# Mutational analysis of a nanobody against the PLEKHM2 PH domain

An arginine on a β-strand of the target offered a binder two kinds of contact: a backbone available for hydrogen bonding and a long side chain for nonpolar groups to rest against. Together with its strand and a neighboring helix, it formed the site examined here, on the PH domain of human pleckstrin homology domain-containing family M member 2 (PLEKHM2). All structures and outcomes were computed, so each verdict reflects a predicted interface and not a measured affinity.

Target sequence: TITKEGMLHYKAGTSYLGKEHWKTCFVVLSNGILYQYPDRTDVIPLLSVNMGGEQCGGCRRANTTDRPHAFQVILSDRPCLELSAESEAEMAEWMQHLCQAVS

Starting nanobody (VHH) sequence: QLQLVESGGGLVQAGGSLRLSCTASGFTLGMGWFRQGPGKEREFVASINLVGGGTYYADSVKGRFTISRDNAKNTLYLQMNSLKSEDTAVYYCAASLLYRGKPPISEKDYAYWGKGTRVTVSS

Here is the predicted structure of the unmutated complex.
């Protein structure tokens, strides 16, 4: 069962001069697992996170990024997944569902 | 930056009731109330999560205080019943933009704070 899905931006990297590089991705939250795909038609995710499992350290609102409406999924042993929605309302909906999936 | 504004403080007789409100200027994940009485360190009162309705109360207020929130209005409430002189304090609203699966109870878990509203309970 899919809880929420949609296009988001993710931070793919930061240049030498500190400029953030954001790319689009397709994100699916289903049965407590967050899947990040390069685009809507891909079948192999860039990342899979069990939100209720040991690999997830929580969720955080991000407010010092180049893109607005940004938020993070904290990961145990790798850099956090940094995402950005097109609106504050869409970000709030994502965060509500993601936080609900965190045990 | 996120701003928190408390209201509803005042003077009340022991045994009375008072309802505090706190309006946040934007989205929050966890919210809570702290208080600082005369000559005392600031202490935790209650907290509530954005989701799941998870609440947590300090032992000194359990059964007397009720925390709630209206997410559509970004507003936090504290209903205080059966007030005692020991409840006299400045009450602070606090907000967290980090969620780790349970309501935060430590001051260090909260990044944003209001200026406080004074509650005085007379005997």
């Amino acid at each position: 069962t899919i809880t929420k899905e949609g296009m988001l931006h993710y931070k793919a990297g930061t240049s030498y001069l500190g400029k953030e590089h954001w790319k689009t991705c397709f994100v699916v939250l289903s049965n407590g697992i967050l899947y990040q795909y390069p685009d809507r038609t891909d079948v192999i995710p860039l990342l899979s996170v069990n939100m209720g499992g040991e690999q997830c350290g929580g969720c955080r609102r991000a407010n010092t990024t180049d893109r607005p409406h940004a938020f993070q999924v904290i990961l145990s042993d790798r850099p956090c997944l940094e995402l950005s929605a097109e609106s504050e309302a869409e970000m709030a909906e994502w965060m509500q569902h993601l936080c609900q999936a965190v045990s | 930056q996120l701003q928190l504004v408390e209201s509803g403080g005042g003077l009340v007789q022991a045994g009375g009731s008072l309802r505090l409100s706190c309006t946040a200027s934007g989205f929050t994940l966890g919210m809570g109330w702290f208080r600082q009485g005369p000559g005392k360190e600031r202490e935790f009162v209650a907290s509530i999560n954005l989701v799941g309705g998870g609440t947590y109360y300090a032992d000194s207020v359990k059964g007397r205080f009720t925390i709630s929130r209206d997410n559509a209005k970004n507003t936090l409430y504290l209903q205080m019943n059966s007030l005692k002189s020991e409840d006299t304090a400045v009450y602070y609203c606090a907000a967290s933009l980090l969620y780790r699966g349970k309501p935060p109870i430590s001051e260090k878990d909260y990044a944003y704070w209001g200026k406080g509203t004074r509650v005085t309970v007379s005997s």

Residues are numbered sequentially along each chain, without an antibody numbering scheme. In the starting model, binder F27, L29, L50 and V51 lay against the target helix. Binder L97 and Y99 formed main-chain hydrogen bonds with target R61 and C59, respectively, while binder R100 sat near the like charge of target R60. Each variant was compared with the parent sequence, meaning the best design at that point.

## V51->I, L97->K and Y99->L

Together, V51->I, L97->K and Y99->L were predicted to impair binding severely. In the parent sequence, V51 touched target Q96, C99 and Q100, L97 rested on target R61, and Y99 lay against target C99 and V102. The variant could not be placed reliably on the target, and no single mutation could be blamed. The starting design remained the parent sequence.

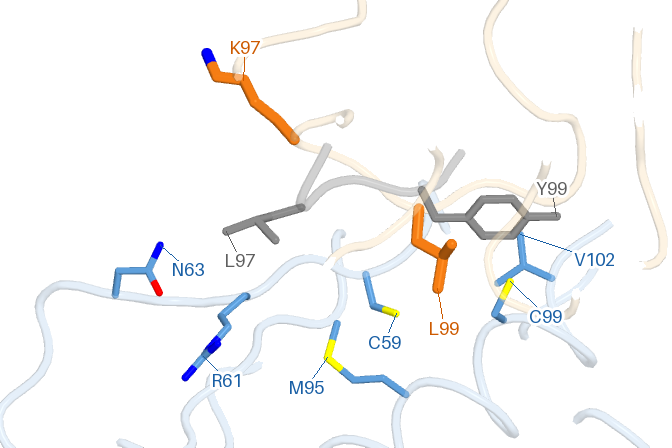
Binder Y99->L and L97->K near target C59, R61, C99 and V102, with old side chains in gray, new ones in orange and target residues in blue. Only one of the repeated predictions is pictured each time, with dashes for its possible hydrogen bonds; only those that persist from model to model count as bonds in the text.

## Y99->R

Predicted affinity fell with Y99->R. The tyrosine had paired its backbone with target C59 while contacting target C99 and V102, whereas the arginine variant had no dependable binding geometry. A flexible, charged side chain was probably a poor substitute for an aromatic ring on this nonpolar patch. The mutation was dropped.

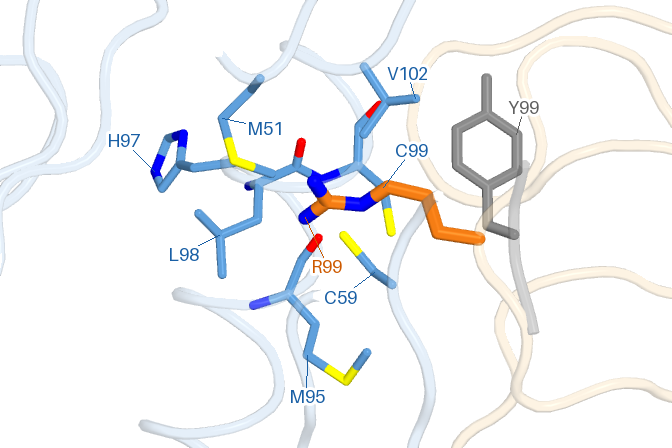
Binder Y99->R, overlaid on the earlier design's pose, with target residues including C59, M95, C99 and V102.

## A111->D

The mutation A111->D was computed to be favorable. Neither alanine nor aspartate made a persistent target contact in these models, but binder R100 gained a hydrogen bond to the backbone of target G57. Added negative charge may have suited a site bearing target R60 and R61, although no direct interaction established this. The variant became the parent sequence.

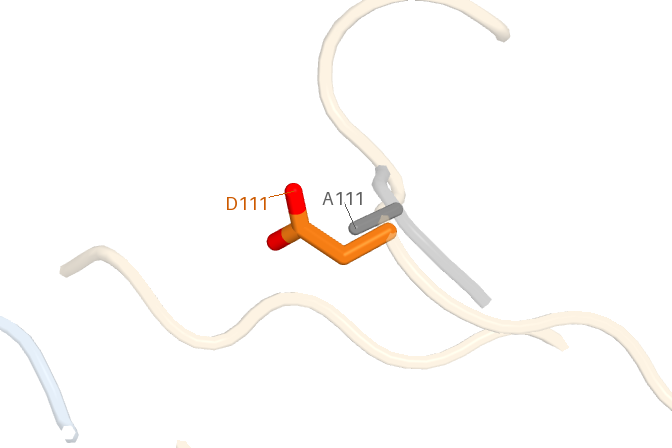
Binder A111->D, with no target residue near enough to be drawn.

## V51->I

On its own, V51->I was predicted to improve binding. Valine in the parent sequence touched Q96 and C99 of the target helix, and isoleucine, larger by a methylene group, also reached target Q100.

Contacts shifted elsewhere too. Binder D111 formed a salt bridge with target R60, and binder R100 was no longer close to that like charge. Binder R100 also lost its bond to target G57, and binder L29 its contact with target M95. Fuller packing and better charge pairing may both have contributed. I51 was carried forward alongside D111.

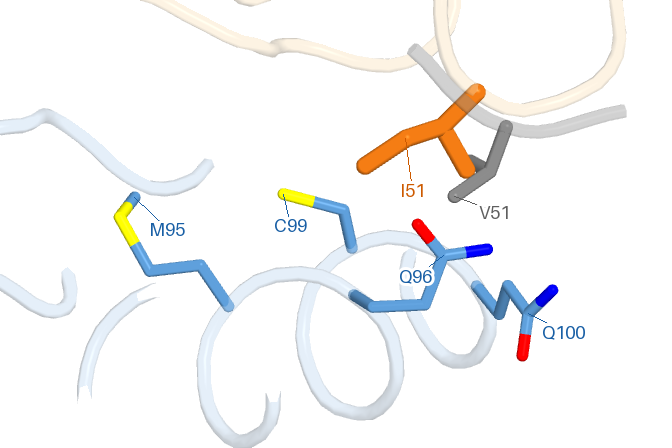
Binder V51->I beside target M95, Q96, C99 and Q100.

## F27->G

F27->G was predicted to be deleterious. The phenyl ring had spanned strand and helix, contacting target R61, M91, A92 and M95. Glycine only grazed R61, and binder I51 lost its contact with target Q100. Removing the side chain presumably left a largely hydrophobic surface uncovered, and F27 was retained.

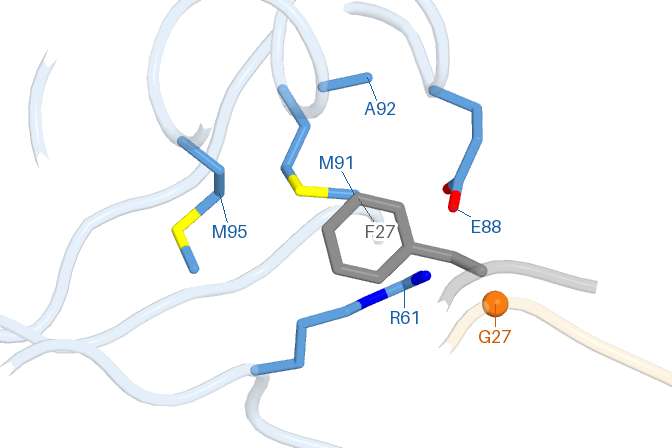
Binder F27->G among target R61, E88, M91, A92 and M95.

## L97->V

The mutation L97->V was computed to be unfavorable and was not kept. Like leucine, valine lay against target R61 and formed a main-chain hydrogen bond with it, and binder L29 even gained a contact with target C99. The contacts therefore did not explain the result, though the shorter, β-branched side chain may have fitted the arginine less closely.

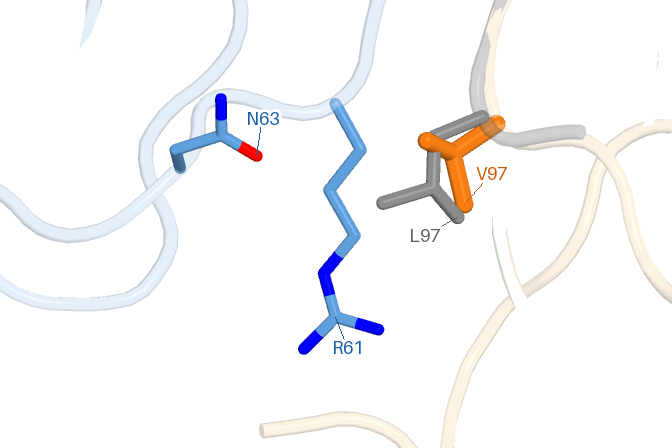
Binder L97->V next to target R61 and N63.

## L98->D, G101->A and Y112->F

Predicted affinity fell sharply when L98->D, G101->A and Y112->F were combined. In the parent sequence, L98 leaned on target R60, G101 skimmed target V102 and S103, and Y112 formed a hydrogen bond with target N63. No trustworthy complex emerged for the variant. Lost leucine packing, a less flexible loop and the missing tyrosine hydroxyl were all possible causes. The parent sequence was unchanged.

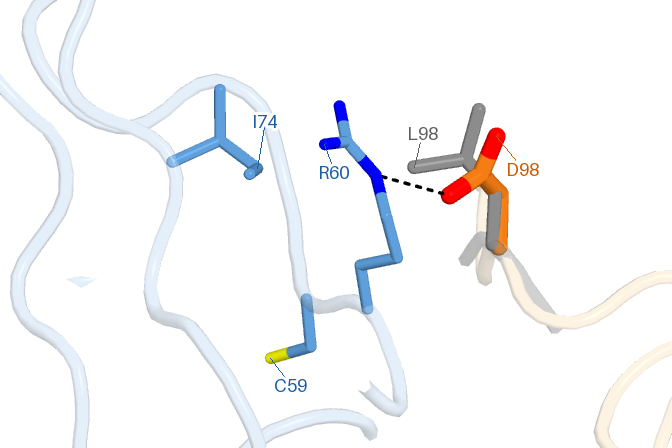
Binder L98->D with target C59, R60 and I74.

## I51->L, Y99->M and Y112->H

The variant carrying I51->L, Y99->M and Y112->H was predicted to be strongly deleterious. It altered the residues facing the target helix, the target C99 and V102 patch, and target N63 all at once. Because its position on the target was uncertain, the new side chains could not be assessed individually, and none was adopted.

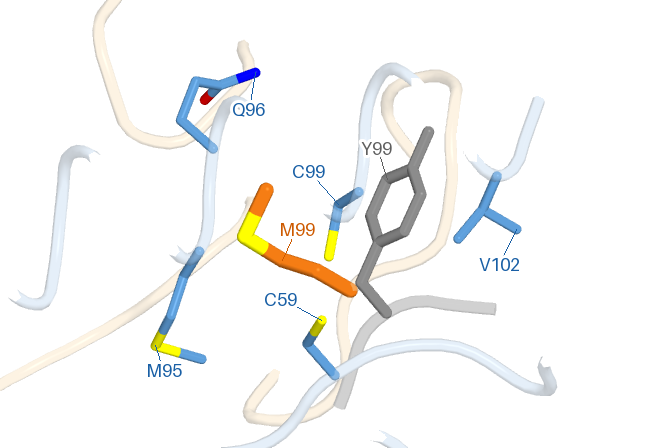
Binder Y99->M near target C59, M95, Q96, C99 and V102.

## F27->L

F27->L was predicted to impair binding. Leucine preserved contact with target R61, M91 and M95 but did not reach target A92, and a renewed contact between binder L29 and target M95 did not compensate. As with glycine, the result suggested that the position needed the breadth of the phenyl ring, which stayed in place.

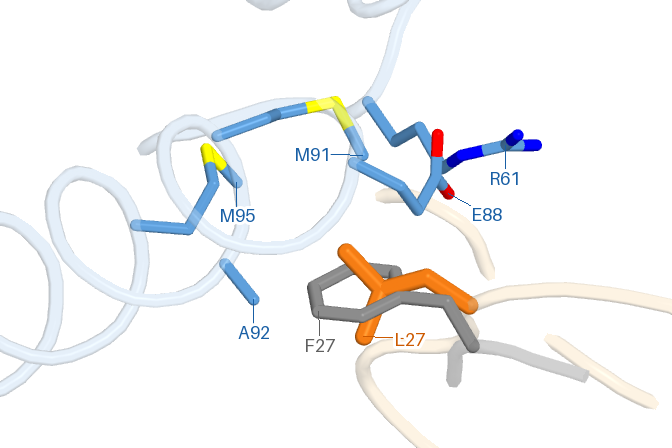
Binder F27->L among target R61, E88, M91, A92 and M95.

## D111->Y

With D111->Y, predicted affinity fell steeply. The aspartate had formed a salt bridge with target R60, and the tyrosine variant could not be modelled in a reliable orientation. Loss of the charge probably mattered, but the earlier alanine had supported a defined complex without it, so the bulk of tyrosine may have added to the cost. D111 was kept.

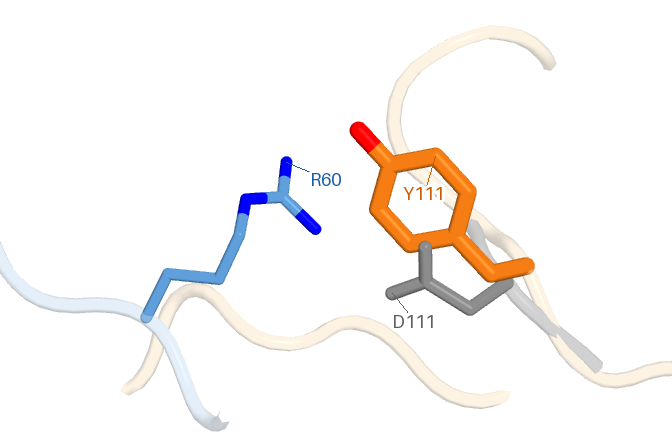
Binder D111->Y, superimposed on the earlier design's pose, beside target R60.

## F27->Y, L97->D and Y112->V

The combination of F27->Y, L97->D and Y112->V was computed to be highly unfavorable. Binder Y27 touched target A92 and M95 but lacked the phenylalanine's contacts with target R61 and M91. Binder D97 maintained the interactions with R61 and added a hydrogen bond to target N63, while V112 lost the tyrosine's bond to that same residue. The salt bridge from binder D111 to target R60 also disappeared. The new hydrogen bond apparently could not offset these scattered losses, and the variant was set aside.

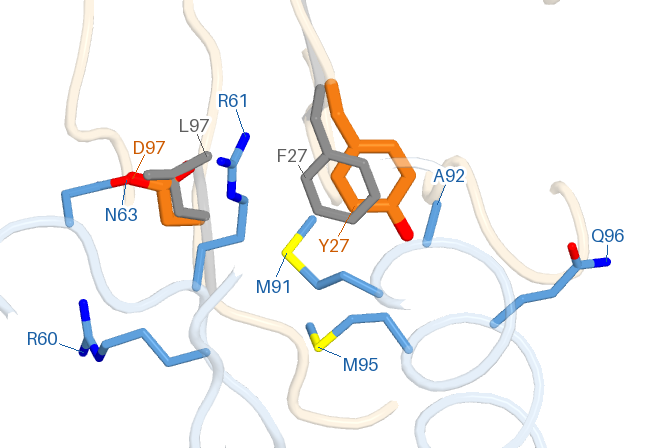
Binder F27->Y and L97->D with target residues including R61, N63, M91, A92 and M95.

## I51->T

I51->T was predicted to be deleterious. Isoleucine had contacted target Q96, C99 and Q100, but threonine reached only Q100. Binder L50 took up contact with Q96 and C99, and binder L29 with target M95, while the salt bridge between binder D111 and target R60 was lost. Threonine is also β-branched, so its smaller size and polar hydroxyl were the likelier liabilities. The parent sequence kept I51.

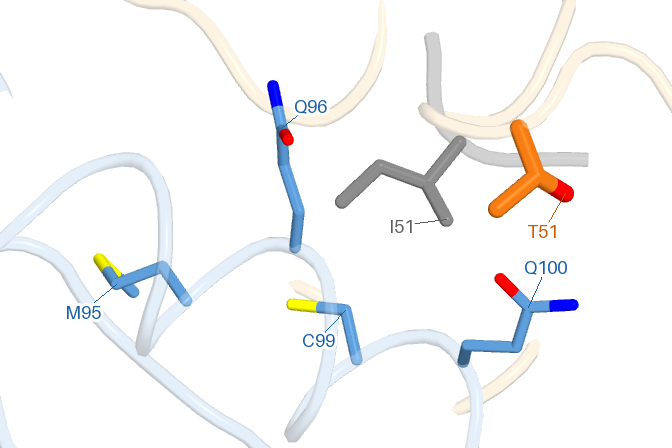
Binder I51->T facing target M95, Q96, C99 and Q100.

## T28->I, K102->R and S106->R

Predicted affinity rose with T28->I, K102->R and S106->R. None of these binder positions held a lasting target contact before or after mutation. Elsewhere, binder L29 regained target M95 and binder R100 recovered its hydrogen bond to the backbone of target G57, while binder I51 lost target Q100. The effect may have been indirect, through loop conformation, and could not be assigned to one mutation. All three entered the parent sequence.

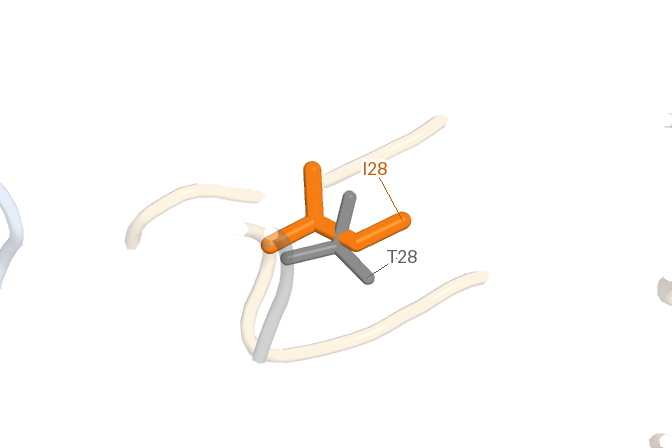
Binder T28->I, with no target residue close enough to appear.

## F27->L, L97->D and Y99->A

Combining F27->L, L97->D and Y99->A was predicted to impair binding greatly. The original side chains had covered much of the site: F27 at target R61 and the helix, L97 at target R60 and R61, and Y99 at target C99 and V102. The variant gave no credible bound arrangement, plausibly because so much nonpolar surface was removed at once. It was discarded.

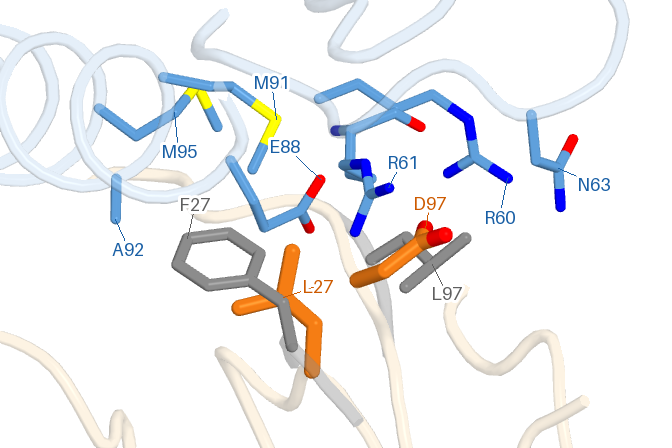
Binder F27->L and L97->D, overlaid on the earlier design's pose, near target R60, R61, M91, A92 and M95.

## L98->F, Y99->S and D111->N

A large fall in predicted affinity followed L98->F, Y99->S and D111->N. Binder L98 had only brushed target C59, R60 and I74, whereas Y99 covered the nonpolar patch and D111 paired with target R60. The new contacts could not be determined with confidence. Losing the tyrosine ring and the negative charge offered a reasonable explanation, although crowding by phenylalanine was also possible. None of the mutations was retained.

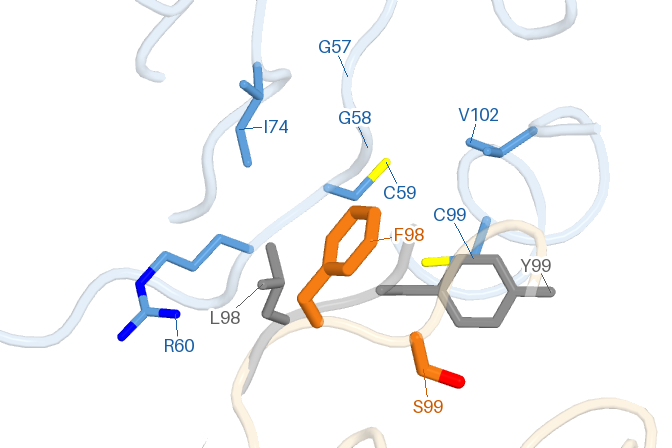
Binder Y99->S and L98->F, placed on the earlier design's pose, with target C59, R60, I74, C99 and V102.

## R106->S

The reversion R106->S was predicted to be neutral. Neither residue engaged the target consistently, which suggested that this arginine was not needed for the earlier gain. The parent sequence retained R106.

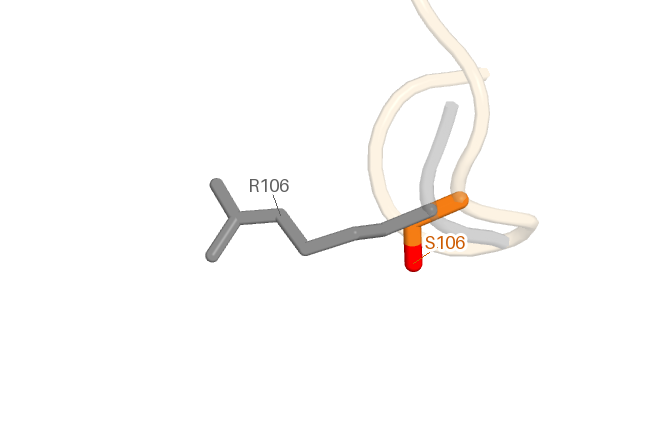
Binder R106->S, with no target residue within drawing range.

## R102->K

Predicted affinity was essentially unchanged by R102->K, and binder R102 stayed. Both side chains are positively charged, and neither made a stable target contact. The two reversions pointed toward T28->I as the source of the earlier gain, but that mutation was never tested alone, and either arginine might have compensated for loss of the other.

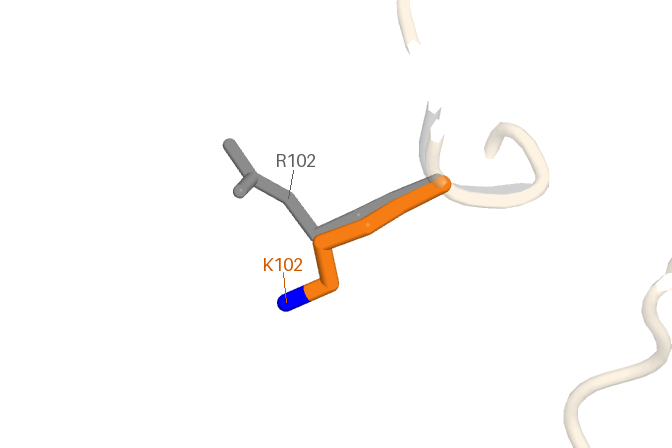
Binder R102->K, with no target residue near enough to be shown.

## R100->H

R100->H was computed to be unfavorable. Arginine had formed a hydrogen bond with the backbone of target G57, whereas histidine made only glancing contact with target G57, G58 and V102. The shorter side chain probably could not span the same distance, and the mutation was not carried forward.

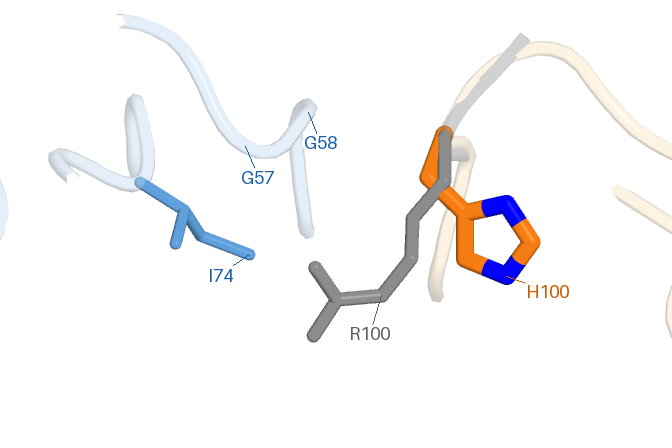
Binder R100->H near target G57, G58 and I74.

## I51->L

The single mutation I51->L was predicted to be strongly deleterious and was rejected. Both isomers touched target Q96 and C99, so the contacts did not account for the difference. Valine and threonine, which share the β-branch of isoleucine, had each trailed it less severely. Side-chain shape near the backbone may therefore have mattered more than hydrophobicity alone.

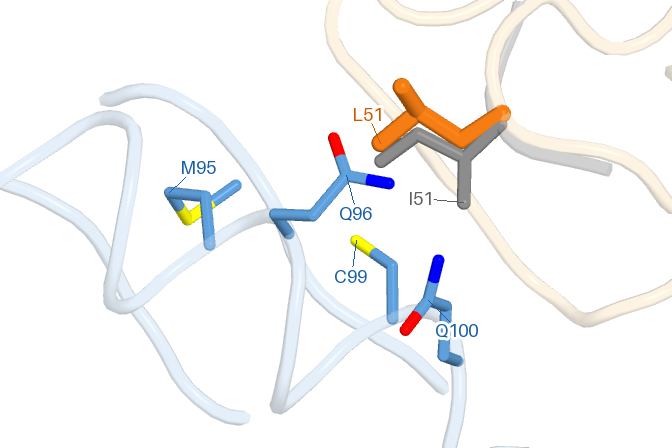
Binder I51->L beside target M95, Q96, C99 and Q100.

## The final design and the preferences of the site

The best design carried T28->I, V51->I, K102->R, S106->R and A111->D. Its predicted binding was far better than that of the starting design, and its interface was modelled with moderate confidence.

Final sequence: QLQLVESGGGLVQAGGSLRLSCTASGFILGMGWFRQGPGKEREFVASINLIGGGTYYADSVKGRFTISRDNAKNTLYLQMNSLKSEDTAVYYCAASLLYRGRPPIREKDYDYWGKGTRVTVSS

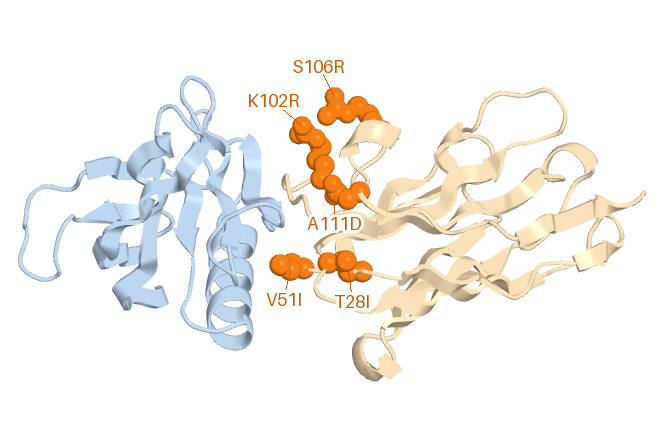
The whole final complex, with the target in pale blue, the binder in pale orange and side chains that differ from the start as orange spheres.

The predictions favor a binder that pairs its backbone with the target strand at C59 and R61 and covers the adjoining surface with well-fitted hydrophobic groups. They favor phenylalanine at binder position 27 for target R61, M91, A92 and M95, and isoleucine at 51 for target Q96 and C99. Leucine is preferred at 97, along target R60 and R61, and tyrosine at 99, over target C99 and V102.

Around this core, the predictions favor aspartate at binder position 111 to pair with target R60 and arginine at 100 to reach the backbone of target G57. Binder Y112, which bonds to target N63, and binder I28 are reasonable to keep, although neither was tested alone. Positions 102 and 106 each tolerated reversion. The changes to avoid, according to the predictions, are a smaller side chain at 27, 97 or 100, leucine or threonine at 51, arginine at 99, and a bulky, uncharged residue at 111.